Mutations in a minibinder against thioredoxin

Target, thioredoxin from Pseudomonadota: MNETLIIACPNCNQLNRVPKEKLAEGGKCGSCKSPLILKTPLALNQQSFDKHVLKSDLPILLDFWAPWCGPCKAMSPVLEEAASLLSNRIRVAKVNTEKEPALASKFNIRSIPTLAIFHKGKEIGRSAGAMPLAQLQQWINNTLGTVTN

Starting binder: QPPPHIDIRAVEIMRKIRAGEELTREEAEFFVRQYFLFPAPYSDDIEEKRRVRRRLEKQLGGEEAFDRELERVRQ

Structure prediction before any mutation:
């Protein structure tokens, strides 16, 4: 099956049309040549948000957080590990609600940390509060399962 | 037990504190609960905690007013 995906480059934000098979093999951005698969969390701002969340075919896990927030800081190592383990299946990204209050308002964020999963421009899951890696992985798998089937 | 989290209103209040902006009494009272009373982890930066406390004391009307508000919200 020759499925193509639209993937935003984590380095330059350029949208790339990539065959699904080539992405898994380590596809690179046509513009800046950086890898399209990122194994660490991506910081999003107002400028980059739409390309990665609304216009990209790769599922994305968003963490809405703030730098002084203790539970948010406890979540950071969990997200680092999830980004590495799940890099081919879901992009992990973070939105600093102190710097991006309009994004937090647009998505009705009531508490931090709040985790949300988007796929093909639609929010498909949301969870408030920090959680351990095993719980996060299970939640991601269950949430993406409702979409892939 | 609910997972650890902080009400989003605390983000705007902290922004105001860092910017030197005035807080309403309601904002100051709310933030005492969010920043000083939850056993969950605020930043471990003691100097930041002292600066924030001093700003709240000023907004609440002094050290005694702050201590009274802290005691009230513990109940």
């Amino acid at each position: 099956m020759n499925e193509t995906l639209i993937i935003a480059c984590p380095n330059c934000n350029q949208l790339n049309r990539v065959p699904k098979e080539k992405l898994a093999e380590g596809g690179k951005c046509g513009s800046c040549k950086s890898p399209l698969i990122l194994k660490t969390p991506l910081a999003l701002n107002q400028q980059s948000f739409d390309k990665h969340v609304l216009k990209s075919d790769l599922p994305i896990l968003l963490d809405f957080w703030a730098p002084w927030c203790g539970p948010c800081k406890a979540m950071s190592p969990v997200l680092e590990e999830a980004a590495s383990l799940l890099s081919n299946r879901i992009r992990v990204a973070k939105v600093n609600t102190e710097k991006e209050p309009a994004l937090a308002s647009k998505f009705n964020i009531r508490s931090i940390p709040t985790l949300a999963i988007f796929h093909k421009g639609k929010e498909i899951g949301r969870s408030a509060g920090a959680m351990p890696l095993a719980q996060l992985q299970q939640w991601i798998n269950n949430t993406l399962g409702t979409v892939t089937n | 037990q609910p997972p650890p989290h902080i009400d989003i209103r605390a983000v705007e209040i902290m922004r105001k504190i860092r910017a030197g902006e005035e807080l309403t009494r309601e904002e100051a009272e709310f933030f005492v609960r969010q920043y000083f009373l939850f056993p969950a982890p605020y930043s471990d930066d003691i100097e930041e905690k002292r600066r924030v406390r001093r700003r709240l004391e000023k907004q609440l009307g002094g050290e005694e007013a702050f201590d009274r508000e802290l005691e009230r919200v513990r109940q």

The site centered on target W68, C69, G70 and P71, flanked by loops carrying target T97/E98, I109 to I112 and G129/A130. The binder's N-terminal loop and first helix lay across it, with backbone hydrogen bonds from P4, I6 and I8 to target A130, I112 and R110, respectively. Below, residues belong to the binder unless marked as the target's. All structures and binding effects here were computed, not measured.

1. Mutant D7Y/V11N was predicted to be strongly deleterious relative to the starting design. In helix 1, V11 had packed against target W68, T97, E98 and I112, while loop residue D7 only grazed target R110 and S111. The mutant could not be placed reliably; a polar amide may suit that largely nonpolar pocket poorly.

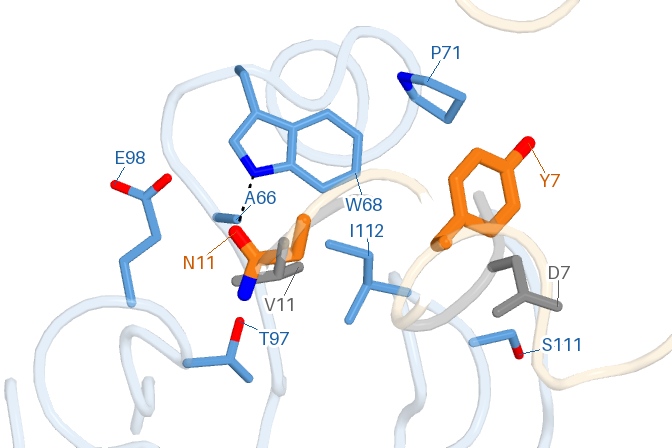
V11N and D7Y near target W68, T97, E98 and I112, with old side chains gray, new ones orange and target residues blue. The close-ups each come from a single predicted structure, whose polar contacts are dashed; the description keeps to bonds found in a majority of the models.

2. P4L/D7Y was far inferior by the score. P4 had rested on target P71, and no dependable binding mode remained. Losing proline's rigidity or adding bulk at position 7 could each have disturbed the loop.

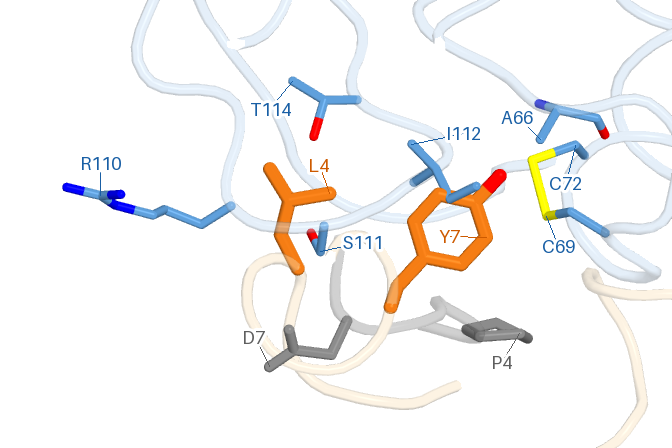
P4L and D7Y overlaid on the earlier pose, near target C69, R110, S111 and I112.

3. V11T/M14A was computed to be unfavorable. Both original helix 1 side chains had packed on target W68, and the mutant's position was uncertain. Adding a hydroxyl and trimming methionine plausibly reduced the nonpolar cover over that indole.

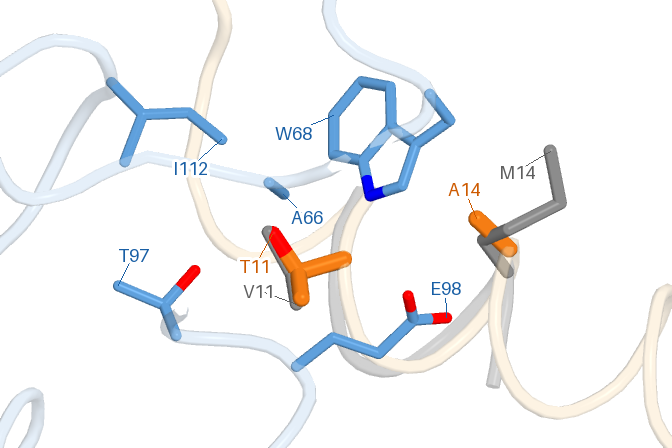
V11T and M14A beside target W68, T97, E98 and I112.

4. Mutant I6A/Y35Q was predicted to be deleterious. I6 had lain against target W68, C69 and P71, while Y35 in helix 2 brushed the same tryptophan. The complex became ill defined, perhaps because both mutations removed hydrophobic surface.

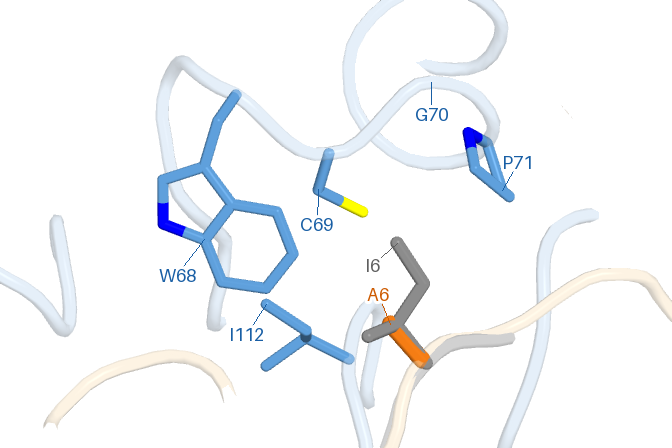
I6A beside target W68, C69, P71 and I112.

5. I6V/I8P was computed to be highly unfavorable, with no reliable placement. I8, early in helix 1, had packed on target T97, I109 and R110. Proline lacks an amide hydrogen, so it may have broken the backbone bond to target R110, while valine shortened the side chain at position 6.

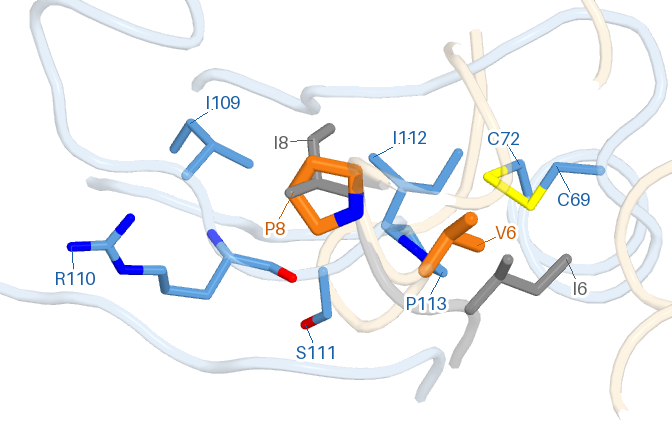
I6V and I8P overlaid on the earlier pose, near target C69, I109, R110 and I112.

6. P4Y/Y42I was predicted to be neutral and was not kept. Y4 still packed on target P71, but the backbone bond to target A130 disappeared, as did P3's contact with target G129. Loop residue 42 remained marginal, grazing target W68 and C69 instead of W68 and G70.

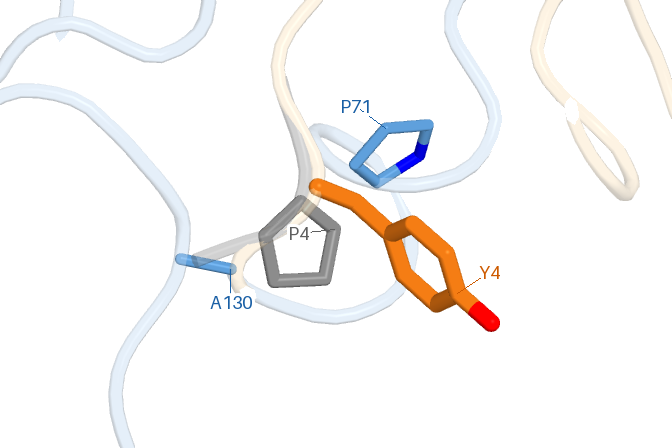
P4Y beside target P71 and A130.

7. Mutant P3R/R18K was superior by the score and became the current lead. P3 had touched only target G129. R3 hydrogen-bonded to target S127 and the backbone of A128, G129 and A130, and packed along target G129 to M131. K18 in helix 1 preserved the salt bridge to target E98. Arginine's long reach and multiple donors suit an exposed backbone and probably explain the gain, although the mutations were not tested separately.

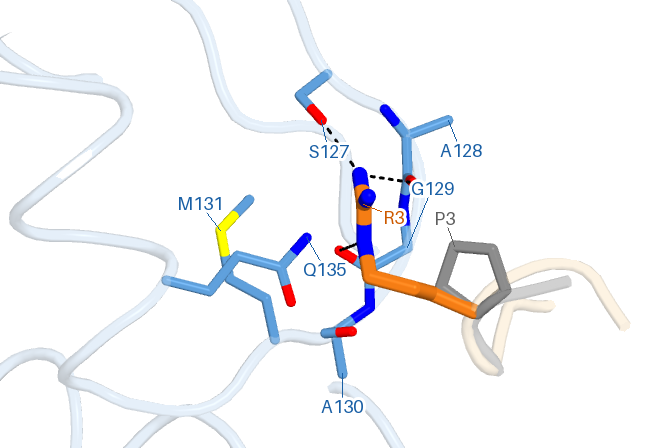
P3R beside target S127, A128, G129, A130 and M131.

8. Against the new lead, D7Q/E48W was predicted to be strongly deleterious. D7 had little contact with the target, and E48 in helix 3 had packed on target W68. No trustworthy complex emerged. Tryptophan may have crowded the target's indole, or D7 may have helped cap helix 1, as aspartates often do.

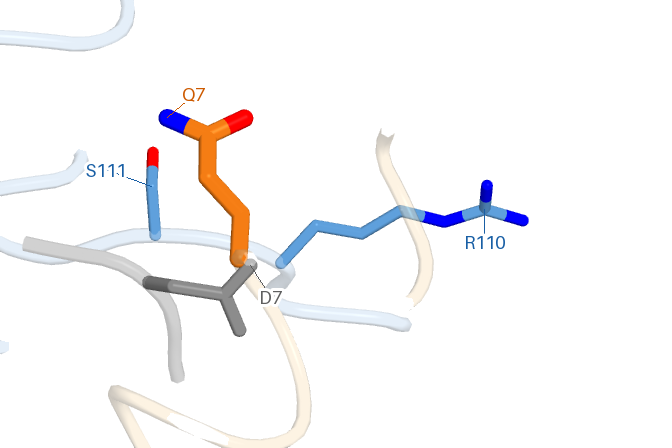
D7Q overlaid on the earlier pose, near target R110 and S111.

9. R3P/I6V was inferior by the score. Restoring proline erased the hydrogen bonds to target S127 through A130, leaving only contact with target G129. V6 kept its backbone bond but exchanged packing on target P71 for target I112. The result was consistent with a useful R3, though valine may have contributed.

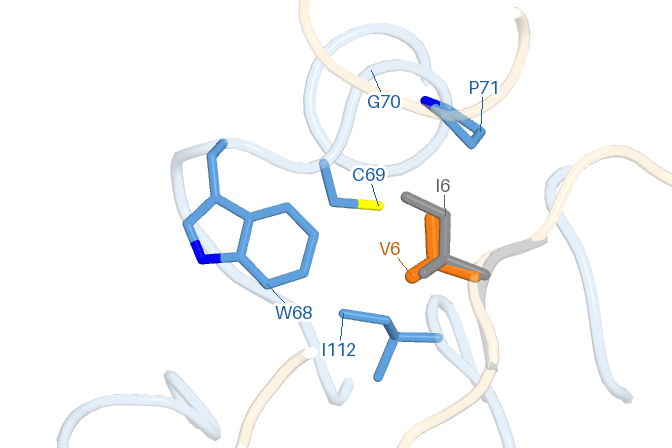
I6V beside target W68, C69, P71 and I112.

10. The computed effect of I6F/Y42V was unfavorable. F6 retained isoleucine's contacts, so these revealed no fault with the ring. V42 lost tyrosine's packing on target W68, and K18 stopped packing on target E98, either of which may have mattered.

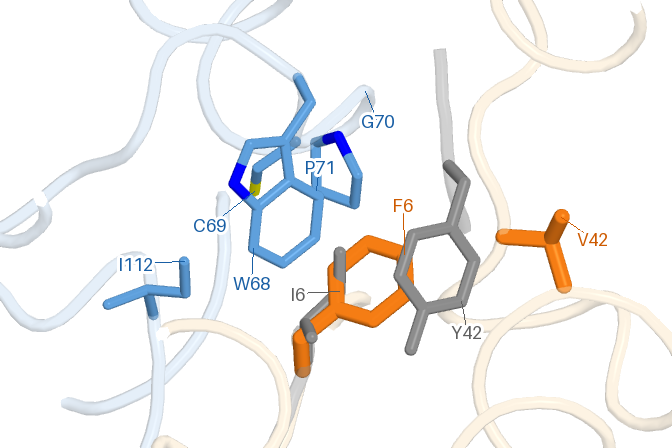
I6F and Y42V near target W68, C69, P71 and I112.

11. Mutant A10Q/V11F was far inferior by the score. Both helix 1 positions had packed on target W68, and the mutant had no well-defined placement. Two larger side chains may have overfilled the space around the indole.

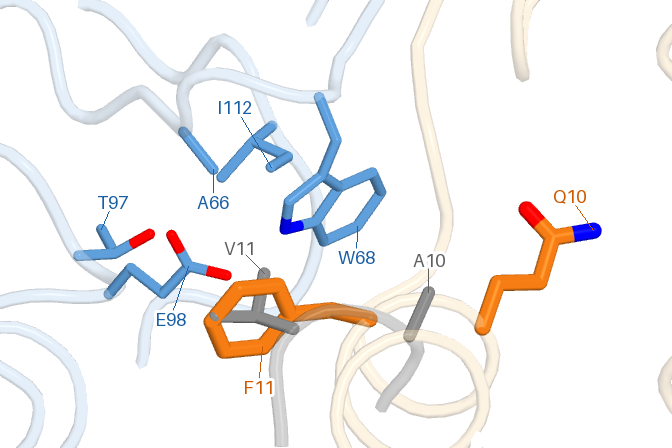
V11F and A10Q beside target W68, T97, E98 and I112.

12. D7W/A10K was computed to be highly unfavorable and could not be positioned with confidence. It put a large ring near target R110 and S111, and a long, charged side chain where alanine had met target W68. Crowding at either spot was a possible cause.

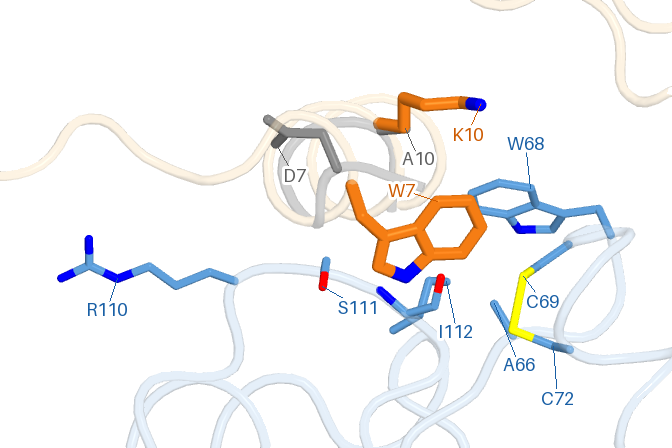
D7W and A10K overlaid on the earlier pose, near target W68, R110 and S111.

13. I46T/E57Q was predicted to be beneficial and became the current lead, retaining R3 and K18. Neither position had made steady contact; afterward, loop residue T46 grazed target K73, while Q57 in helix 3 still made none. Elsewhere, F31 gained packing on target W68 and Y42 on target P71 and A74, while V11 lost target T97. This suggested an indirect adjustment of the fit, attributable to neither mutation alone.

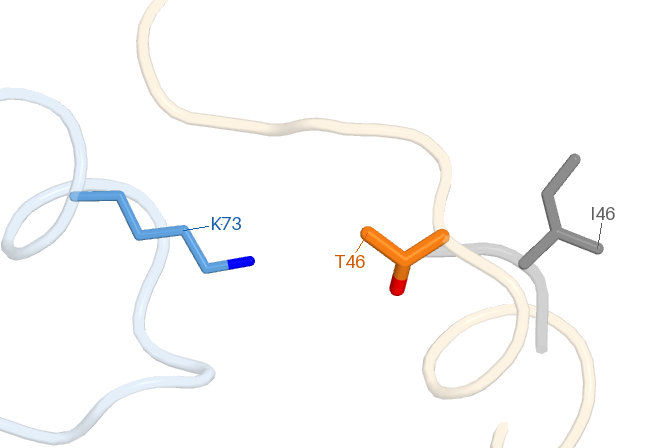
I46T near target K73.

14. Relative to this lead, R3E/V11R was predicted to be strongly deleterious, leaving the binding mode unresolved. Glutamate cannot replace arginine as a donor to the target backbone around G129. Arginine at position 11 probably also fitted poorly where valine had nestled against target W68 and E98.

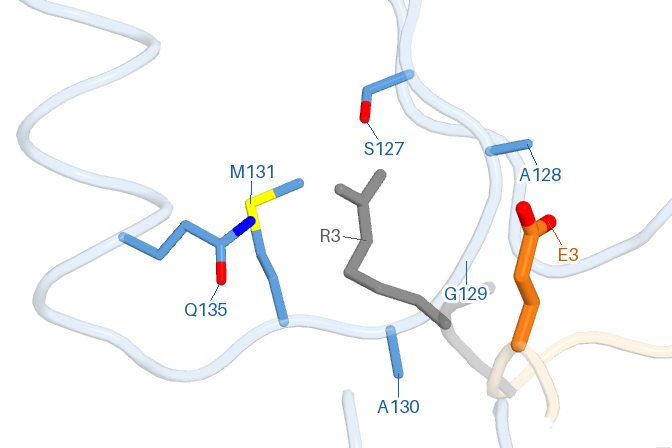
R3E beside target S127, A128, G129, A130 and M131.

15. Mutant P4W/K18G was far inferior by the score. W4 kept the backbone bond to target A130 but packed there instead of on target P71. G18 gave up the salt bridge to target E98, and R3 lost part of its hold on target G129 and A130. Both ends of this binding segment thus appeared to loosen.

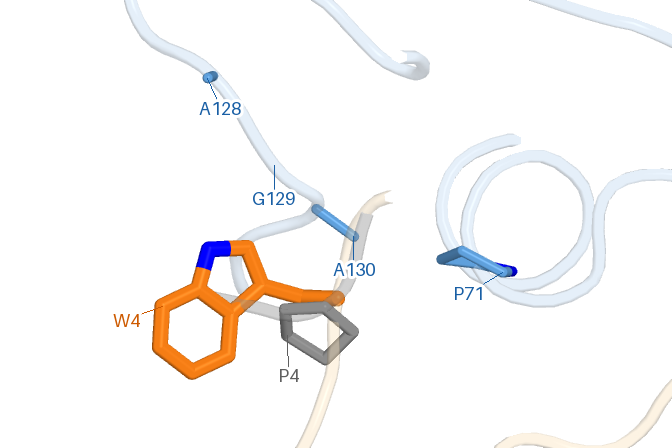
P4W beside target P71, G129 and A130.

16. A large unfavorable change was computed for A10H/Y42N. H10 packed on target W68, which alanine had only brushed in the lead, but N42 lost tyrosine's contacts with target P71 and A74. F31 and Y35 also left target W68, and F38 left target P71. Histidine's added contact apparently could not replace this aromatic cover.

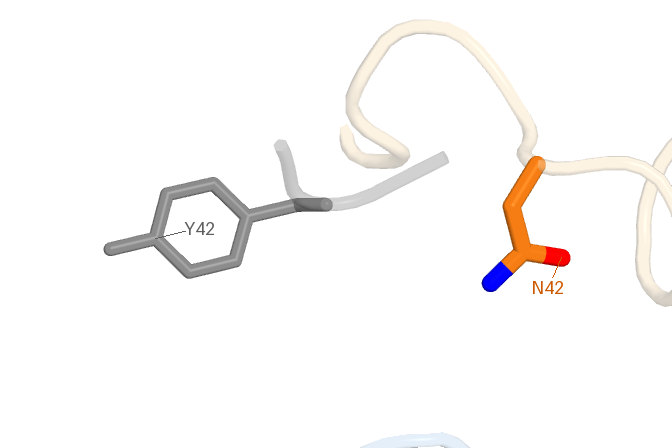
Y42N, with the old binder overlaid on the new pose and no target residue close enough to be drawn.

17. I6V/V11M was predicted to be strongly deleterious. V6 kept its backbone bond but lost packing on target P71 and I112. M11 stayed on target W68, trading target E98 for S111 and I112. I8 also lost target T97 and I109, and F31 lost target W68, suggesting that the altered side chains had shifted the binder.

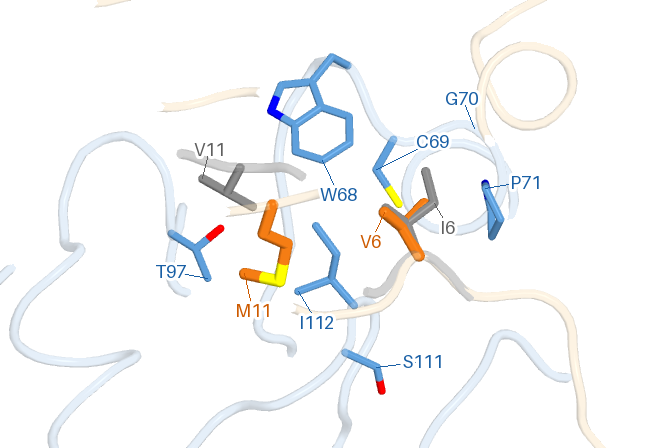
I6V and V11M near target W68, C69, P71, S111 and I112.

The best design was mutant 13, which carried P3R/R18K/I46T/E57Q and was far superior to the start by the score, with a confidently predicted interface.

Its sequence: QPRPHIDIRAVEIMRKIKAGEELTREEAEFFVRQYFLFPAPYSDDTEEKRRVRRRLQKQLGGEEAFDRELERVRQ

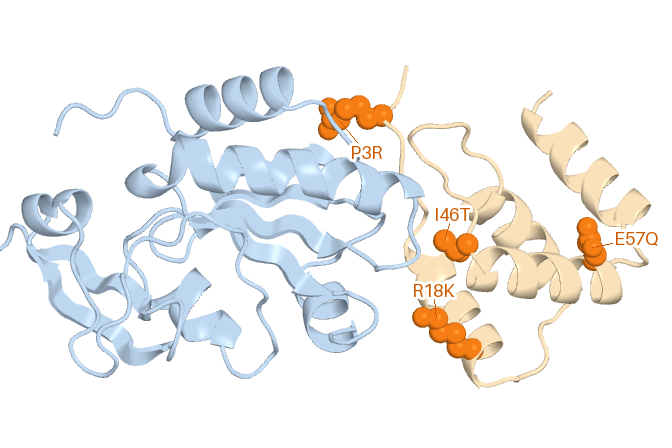
The final complex, with the target pale blue, the binder pale orange and side chains differing from the start as orange spheres.

For this target, the predictions favored an N-terminal segment bonded backbone to backbone through positions 4, 6 and 8, with arginine at 3 donating hydrogen bonds to target S127 through A130. They favored isoleucine at 6 and 8, compact valine at 11, and nonpolar cover of target W68 and P71 from P4, M14, F31, Y35, F38 and Y42. Salt bridges at the edges paired a positive residue at 18 with target E98, and D44 with target K73.

Every mutation was tested in a pair, so individual preferences remain inferences. With that caveat, the predictions argued against replacing D7, enlarging A10, resizing I6, making position 11 larger or polar, putting proline at 8, or removing the positive charge at 3 or 18. Once Y42 packed on target P71 and A74, they also disfavored a small polar residue there.